Edits to a minibinder against a bacterial Tim44-like protein

The target was a bacterial Tim44-like domain-containing protein, possibly a single domain of it. Its binding site spanned a set of β-strands and the neighboring helices and loops, with aliphatic, aromatic and charged side chains. All structures and changes in binding described here were computed, and none was measured.

Target sequence: MRRDLDAYRHLLGDQLAREYEQHFAEMRQKGQINKLESIAVRAIEIIAAGSDGREDFVTLLLTANLLDYTVDDKSGELISGSMTTPVKFAEEWTWARSVGTQNWRLEGIKEA

Starting binder, 71 residues: MSSSSSSSRADRFELALKLGEFLTEVLSSIPSFGEPGSSEELIEELEAYAKILREIFSEILEEYEEEEEEE

Predicted structure:
Amino acid sequence: MRRDLDAYRHLLGDQLAREYEQHFAEMRQKGQINKLESIAVRAIEIIAAGSDGREDFVTLLLTANLLDYTVDDKSGELISGSMTTPVKFAEEWTWARSVGTQNWRLEGIKEA
Amino acid sequence: MSSSSSSSRADRFELALKLGEFLTEVLSSIPSFGEPGSSEELIEELEAYAKILREIFSEILEEYEEEEEEE
Repeated sequence: MRRDLDAYRHLLGDQLAREYEQHFAEMRQKGQINKLESIAVRAIEIIAAGSDGREDFVTLLLTANLLDYTVDDKSGELISGSMTTPVKFAEEWTWARSVGTQNWRLEGIKEA
Repeated sequence: MSSSSSSSRADRFELALKLGEFLTEVLSSIPSFGEPGSSEELIEELEAYAKILREIFSEILEEYEEEEEEE
């Protein structure tokens, strides 16, 4: 498996980056891989946007159906979730950049 | 001691990151917001970018679901 997701880790604000790294360390320790597949994005809405003079912010509400499951990384056997029954996904993502830059970073994730 | 329950899966960081390259590419087309200001008028101006994101994500979904069965 490529490490494309690690290449995008710099898109995370400091707090979320720590949480992301902790999550992947735990999965590696367990020898488990989370998989998100058959992603059907149902809506993307901008629900907030603004600036405080130092940062510009945009909050997106994303809703989707997807397969969310975990497999053993050696055997490929299903550990949790379903490979066939989609679940609902709804989150609010807040992205921010410093005013005058294009360095957008994810600063918040909130479940809906 | 109260038990903590994990209500959020860090798998969703993976979705945000998978889509993040496309999101930030579109968001980087947005001009500076300028002065501190209201989000309502800004949201209306940004609707065109939301439309672009929806189109991009539709294409991504089609790539991920190319294993449609015909048999």

A script chose the edits, and each design was compared with the best so far, called the reference. Below, positions belong to the binder, and residues named by letter and number belong to the target unless marked otherwise.

The first design changed F to K at position 13, L to F at position 15 and P to Q at position 31. The phenylalanine had rested on L16, E19, Y20 and I109, the leucine on I39, F89 and W93, and the proline had a backbone hydrogen bond with R97. The edits were predicted to diminish binding sharply, and no reliable complex emerged. Placing a charge in a largely nonpolar patch may have contributed.

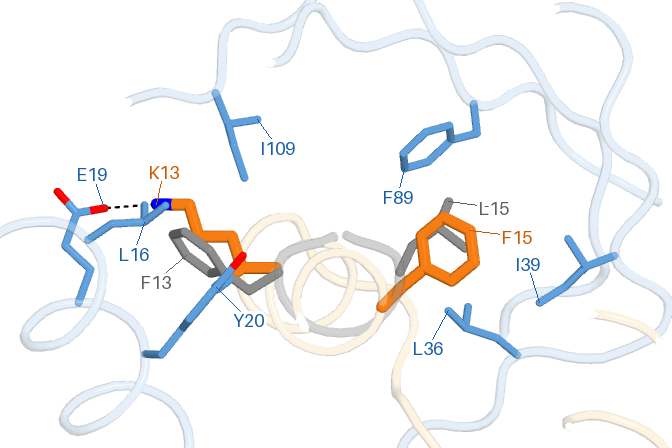
L to F at position 15 and F to K at position 13 near target Y20, I39 and F89, with old side chains gray, new ones orange and target residues blue. These views use one predicted model apiece and draw its polar contacts as dashes; the text goes by what most predictions agree on, which may be fewer bonds.

The next combined D to W at position 11, K to A at position 18 and F to Y at position 33. The aspartate had touched N34 near the like-charged D68, the lysine had grazed L36, and the phenylalanine had lain against G50, S51, D56 and V58. It scored far below the reference. Its placement was uncertain, leaving the cause unclear.

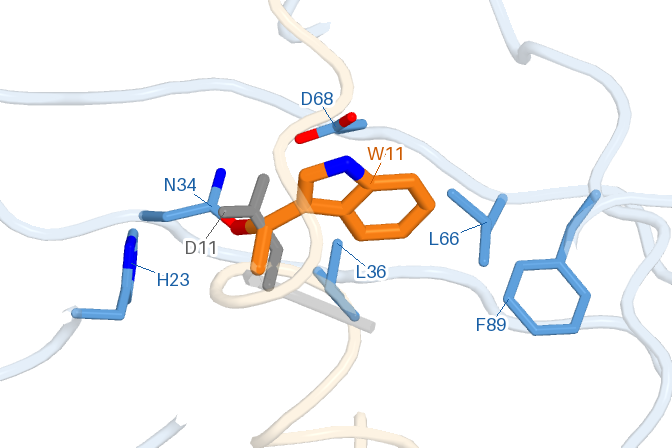
D to W at position 11, with target N34, L36 and D68.

Another design changed S to D at position 8, S to I at position 32 and G to E at position 37. The originals had only brushed the target, respectively at E111, at D56 and R97, and at G50 and S51. Predicted binding fell steeply, with no dependable binding mode. Such light contacts do not explain the loss, although the loop may have needed its flexible glycine.

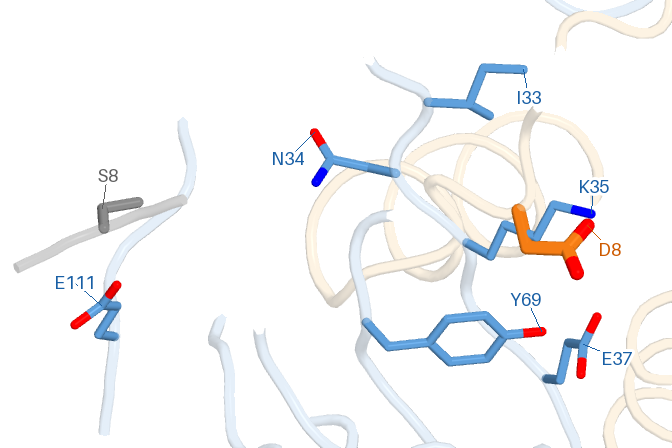
S to D at position 8, laid onto the earlier pose, near target K35, E37 and E111.

F to H at position 33, on the patch around G50 and V58, was paired with L to A at position 46, where the leucine had met I46. This design scored below the reference and could not be placed with confidence. Both edits gave up hydrophobic surface, a plausible cost.

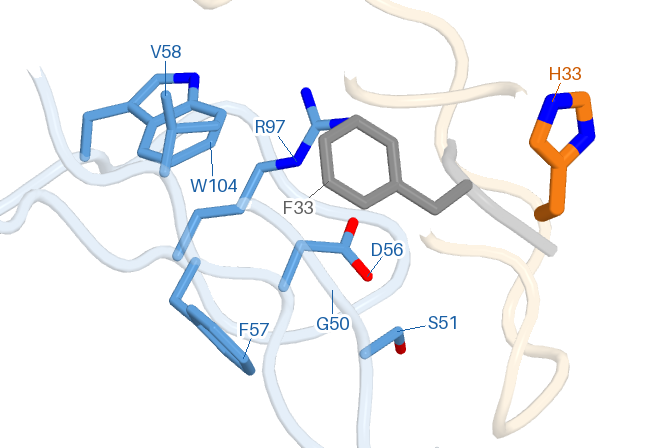
F to H at position 33, with target G50, S51, D56 and V58.

Then came A to I at position 16, S to I at position 28 and L to Y at position 42. The alanine had faced W93, the serine had touched Q102 with a backbone hydrogen bond, and the leucine had covered A49. A large drop in binding was predicted, and the complex was poorly defined. All the replacements were bulkier, so crowding was possible.

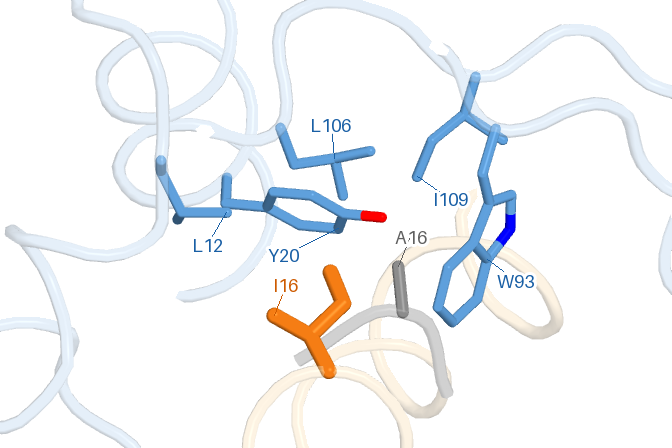
A to I at position 16, with target Y20, W93 and L106.

The following design changed S to L at position 3, which had no lasting contact, and E to N at position 65, which had leaned on S38. It was predicted to boost binding and became the reference. The leucine stayed free, while the asparagine kept the S38 contact and hydrogen-bonded to the backbone of S38 and I39. Binder E14 also gained a salt bridge to R3. The asparagine seemed the likelier contributor, since an amide can donate hydrogen bonds to exposed backbone and a carboxylate cannot.

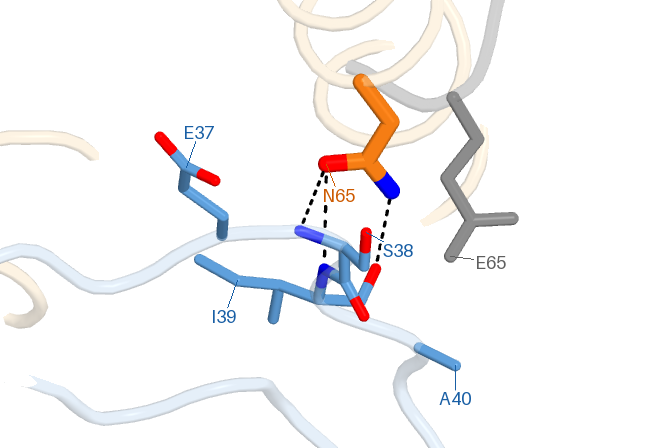
E to N at position 65, with target E37, S38 and I39.

L to R at position 23 was tried with L to I at position 46. The former leucine had sat against L60, W93 and W95, and the latter against I46. The result scored far below the reference, without a trustworthy pose. A long, charged arginine probably suited that hydrophobic surface poorly.

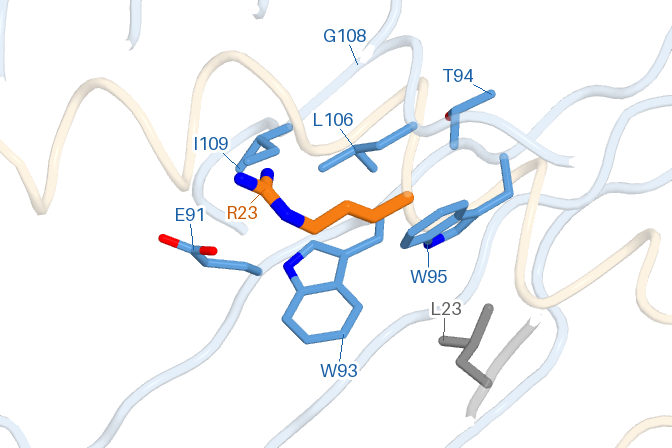
L to R at position 23, laid onto the earlier pose, with target W93, W95 and L106.

In the binder's last helix, a design changed A to V at position 50, R to T at position 54 and F to K at position 57. All had touched I44, the alanine also I46, and the arginine had hydrogen-bonded to the R42 backbone. These edits were predicted to diminish binding. Valine kept the same partners and lysine reached V41 and I44, but threonine hardly met I44 and lost the hydrogen bond. Poorer coverage of this nonpolar strand was a likely reason.

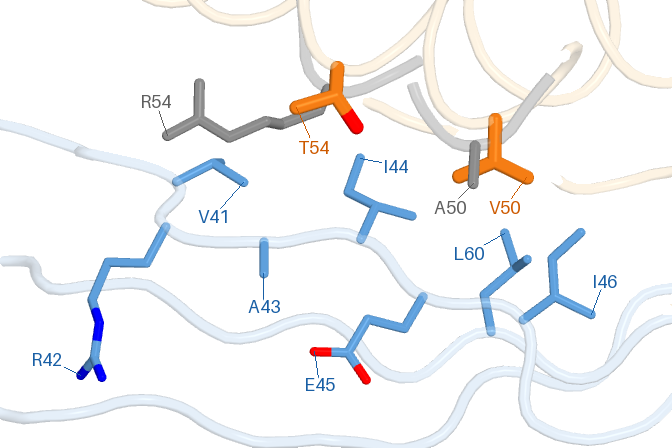
A to V at position 50 and R to T at position 54, with target R42, I44 and I46.

The next design changed G to A at position 20, L to A at position 23 and R to F at position 54. The glycine had skimmed L11 and W95, the leucine had contacted L60, W93 and W95, and the arginine had lain along R42 and I44. It scored above the reference and replaced it. The binder shifted, both alanines settled on W95, and the phenylalanine spread across V41, R42, A43 and I44, while binder R12 lost its packing on E91 and I109. Small side chains at W95 and a broad ring on the strand may together have improved the fit.

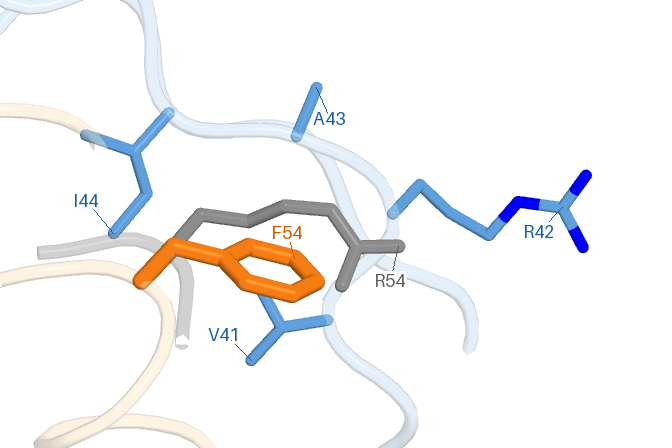
R to F at position 54, with target V41, R42, A43 and I44.

A to L at position 10, F to M at position 33 and L to K at position 42 followed. The alanine had grazed N34, the phenylalanine had met G50, D56 and V58, and the leucine A49. Predicted binding was about level, and the reference stayed. Position 10 gained a backbone hydrogen bond with L36, methionine retained G50 and D56, and lysine still lay on A49. Their long side chains apparently stood in for much of the old packing.

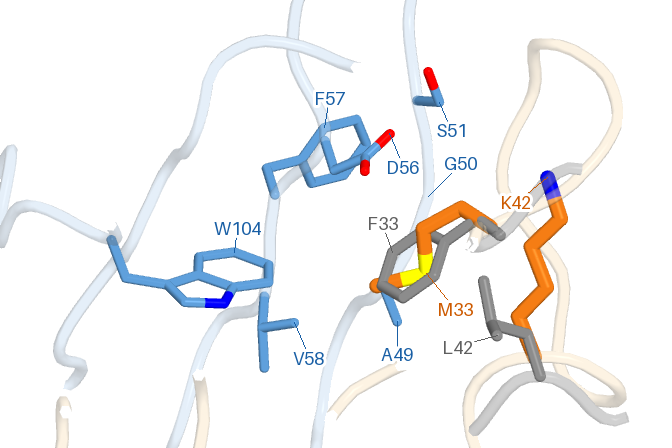
F to M at position 33 and L to K at position 42, with target A49, G50 and D56.

A further design changed E to R at position 14, by then without a steady partner, A to M at position 16, facing W93, and P to I at position 31, backbone-bonded to R97. It scored below the reference. Arginine found no partner, isoleucine kept the bond, and methionine reached L12, Y20, W93 and L106. However, binder A20 left W95 and binder I30 stopped packing on W104, suggesting that the added bulk or the loss of proline disturbed neighboring contacts.

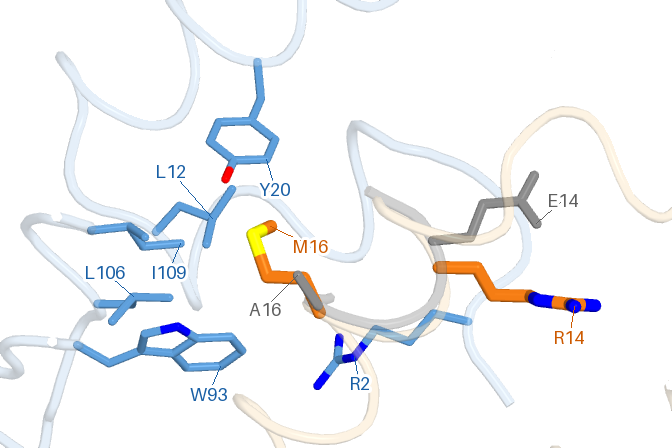
A to M at position 16 and E to R at position 14, with target R2, Y20 and W93.

I to F at position 43 and L to Y at position 46 replaced residues that had both touched I46, the isoleucine also A48. The pair was predicted to diminish binding greatly. Tyrosine met I46 and A49, but phenylalanine made no lasting contact, and the backbone bond between binder G37 and target S51 disappeared. The rings probably fitted less well here than the aliphatic chains.

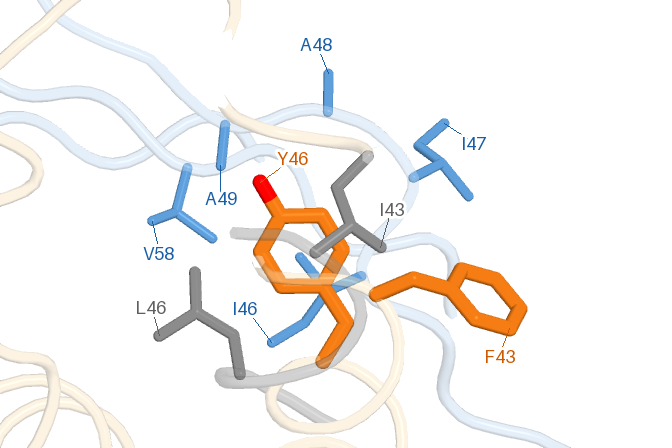
I to F at position 43 and L to Y at position 46, with target I46, A48 and A49.

Next were F to R at position 13, S to L at position 32 and N to S at position 65. The phenylalanine had rested on Y20, H23 and F24, the serine had brushed R97, and the asparagine had bonded to the S38 and I39 backbone. The design fell far below the reference. Arginine kept the same neighbors and leucine met G100, but the new serine bonded only to I39, and binder Y64 lost its bond to the L36 backbone. Weaker hydrogen bonding and a charge among aromatic rings could both have mattered.

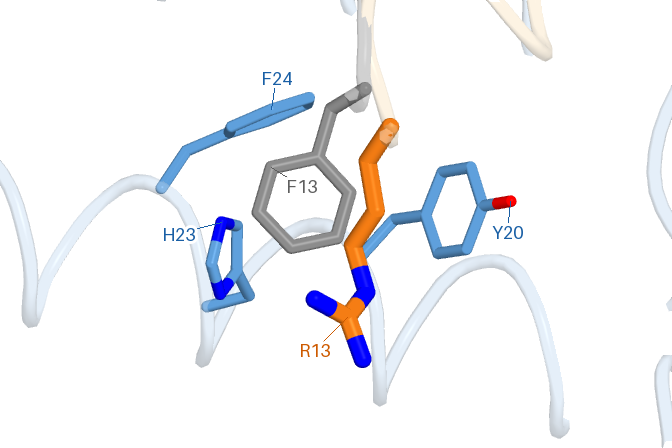
F to R at position 13, with target Y20, H23 and F24.

Another changed D to I at position 11, L to Q at position 42 and L to I at position 61. The aspartate had lightly touched N34 and L36, and the leucines had contacted A49 and I39, respectively. Binding was predicted to diminish. In a shifted pose, position 11 packed against N34, L36 and D68 and position 61 against I39 and V41, while glutamine scarcely reached A49 and G50. Contacts were both gained and lost elsewhere, giving no clear explanation.

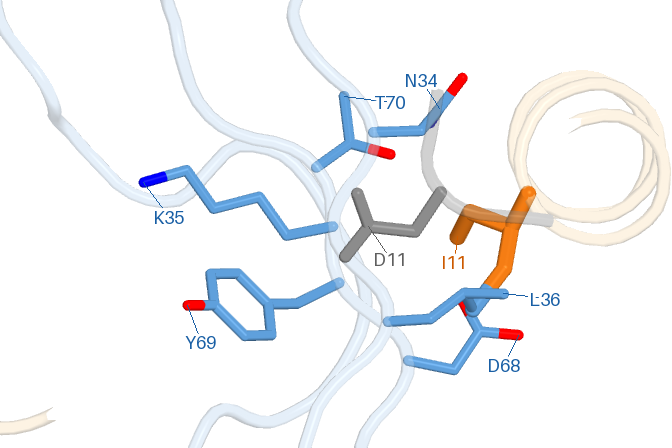
D to I at position 11, the old binder laid onto the new pose, with target N34, L36 and D68.

A to D at position 20 accompanied L to S at position 27. Both originals had pressed on W95, and the leucine also on W104, with a backbone hydrogen bond. This design scored far below the reference and had no credible placement. Polar replacements presumably left the tryptophans without a nonpolar partner.

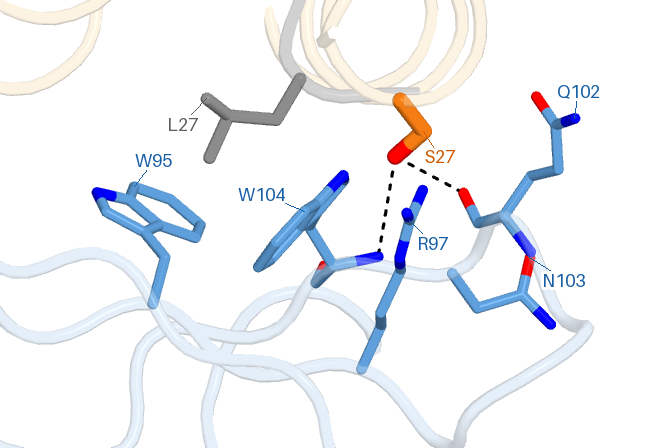
L to S at position 27, with target W95 and W104.

L to K at position 19, which had skimmed W93, was combined with F to S at position 54, which had covered V41 through I44. Predicted binding dropped sharply, and the arrangement was unresolved. As with threonine earlier, a small polar residue at position 54 probably left the strand exposed, though the lysine may have added to the loss.

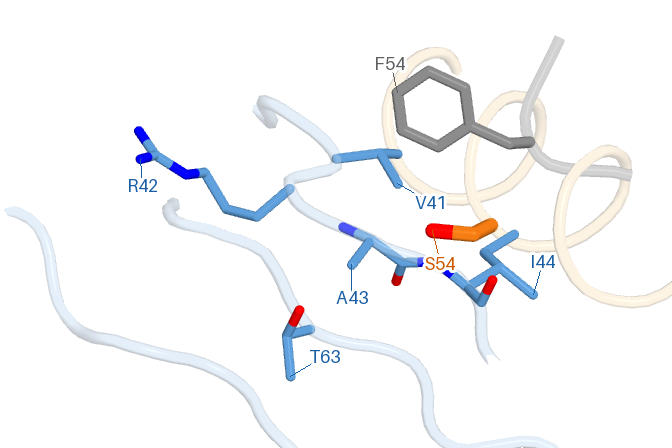
F to S at position 54, laid onto the earlier pose, with target V41, A43 and I44.

The following design changed A to T at position 16, L to M at position 17 and S to D at position 32. The alanine had faced W93, the leucine Y8, L12 and Y20, and the serine had grazed R97. The edits were predicted to boost binding and were carried into a new reference. Threonine and methionine kept the same partners, aspartate brushed R97 and G100, and binder F13 gained D4, L5 and Y8 while leaving H23. A closer fit to the target helices or attraction to R97 may have helped, but no edit was isolated.

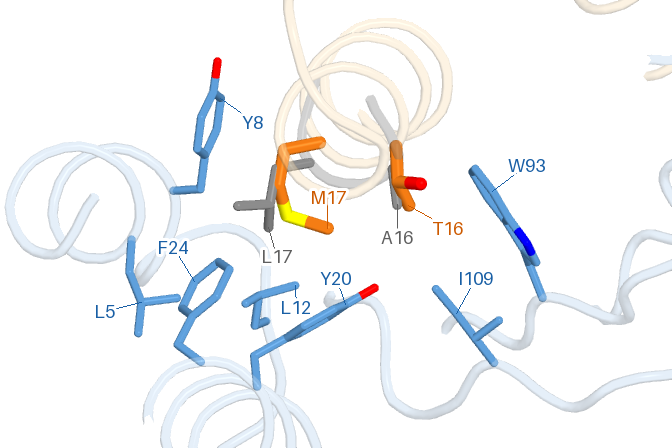
L to M at position 17 and A to T at position 16, with target Y8, L12, Y20 and W93.

R to M at position 12, F to M at position 57 and S to V at position 58 came next. The arginine had touched L36, hydrogen-bonded to N34 and formed salt bridges with D68 and E91. The phenylalanine had met I44 and L62, and the serine had brushed V41. The design scored far below the reference. Position 12 now packed on L36 and F89, position 57 only on I44, and valine on V41. This packing probably could not make up for the lost salt bridges.

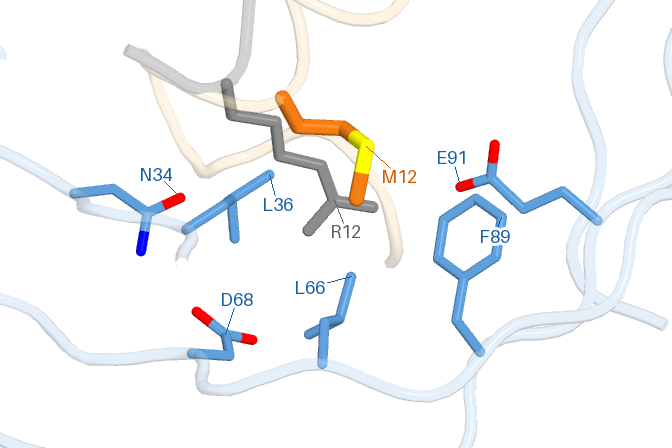
R to M at position 12, with target N34, D68, F89 and E91.

A design also changed M to Q at position 1, D to Q at position 11 and E to K at position 35. Of the originals, only the aspartate had reached the target, lightly, at I33 and N34. Predicted binding was essentially unchanged, and the reference was retained. Position 1 remained free, position 11 grazed N34 and the lysine grazed S51, consistent with peripheral roles.

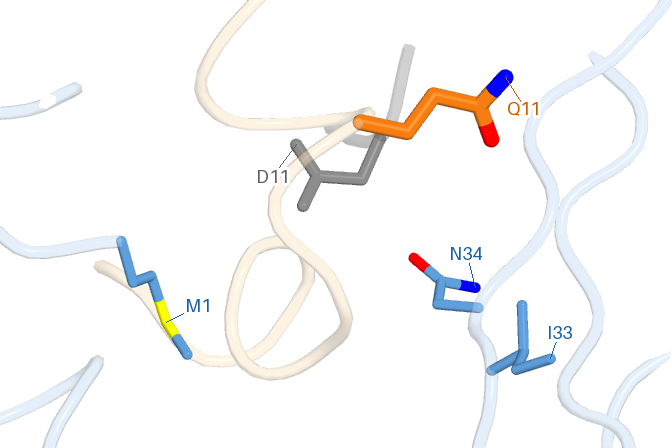
D to Q at position 11, with target I33 and N34.

The best design overall carried binder residues L3, T16, M17, A20, A23, D32, F54 and N65 as its edits. It scored far above the starting binder, with a confidently modelled interface.

Final sequence: MSLSSSSSRADRFELTMKLAEFATEVLSSIPDFGEPGSSEELIEELEAYAKILFEIFSEILEEYNEEEEEE

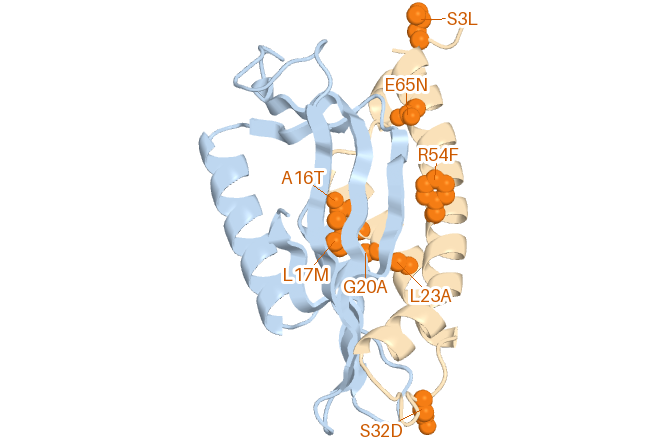
The final complex, with the target pale blue, the binder pale orange and side chains that differ from the start as orange spheres.

Because edits came in groups, the preferences of single positions remain inferences. The predictions favored an aromatic residue at position 13 and a hydrophobic one at position 17 against target Y8 and Y20, compact residues at positions 16, 20 and 23 near W93 and W95, and leucine at position 27 on W95 and W104. Along the target strand from I39 to A48, they favored aliphatic residues at positions 43, 46 and 61 and phenylalanines at positions 54 and 57. The favored polar anchors were arginine at position 12, for D68 and E91, and asparagine at position 65, for the S38 and I39 backbone, with aspartate at position 32 near R97. They argued against charges at positions 13, 20 and 23, large side chains at position 16, hydrophobic ones at position 32, rings at positions 43 and 46, and small polar residues at positions 27 and 54.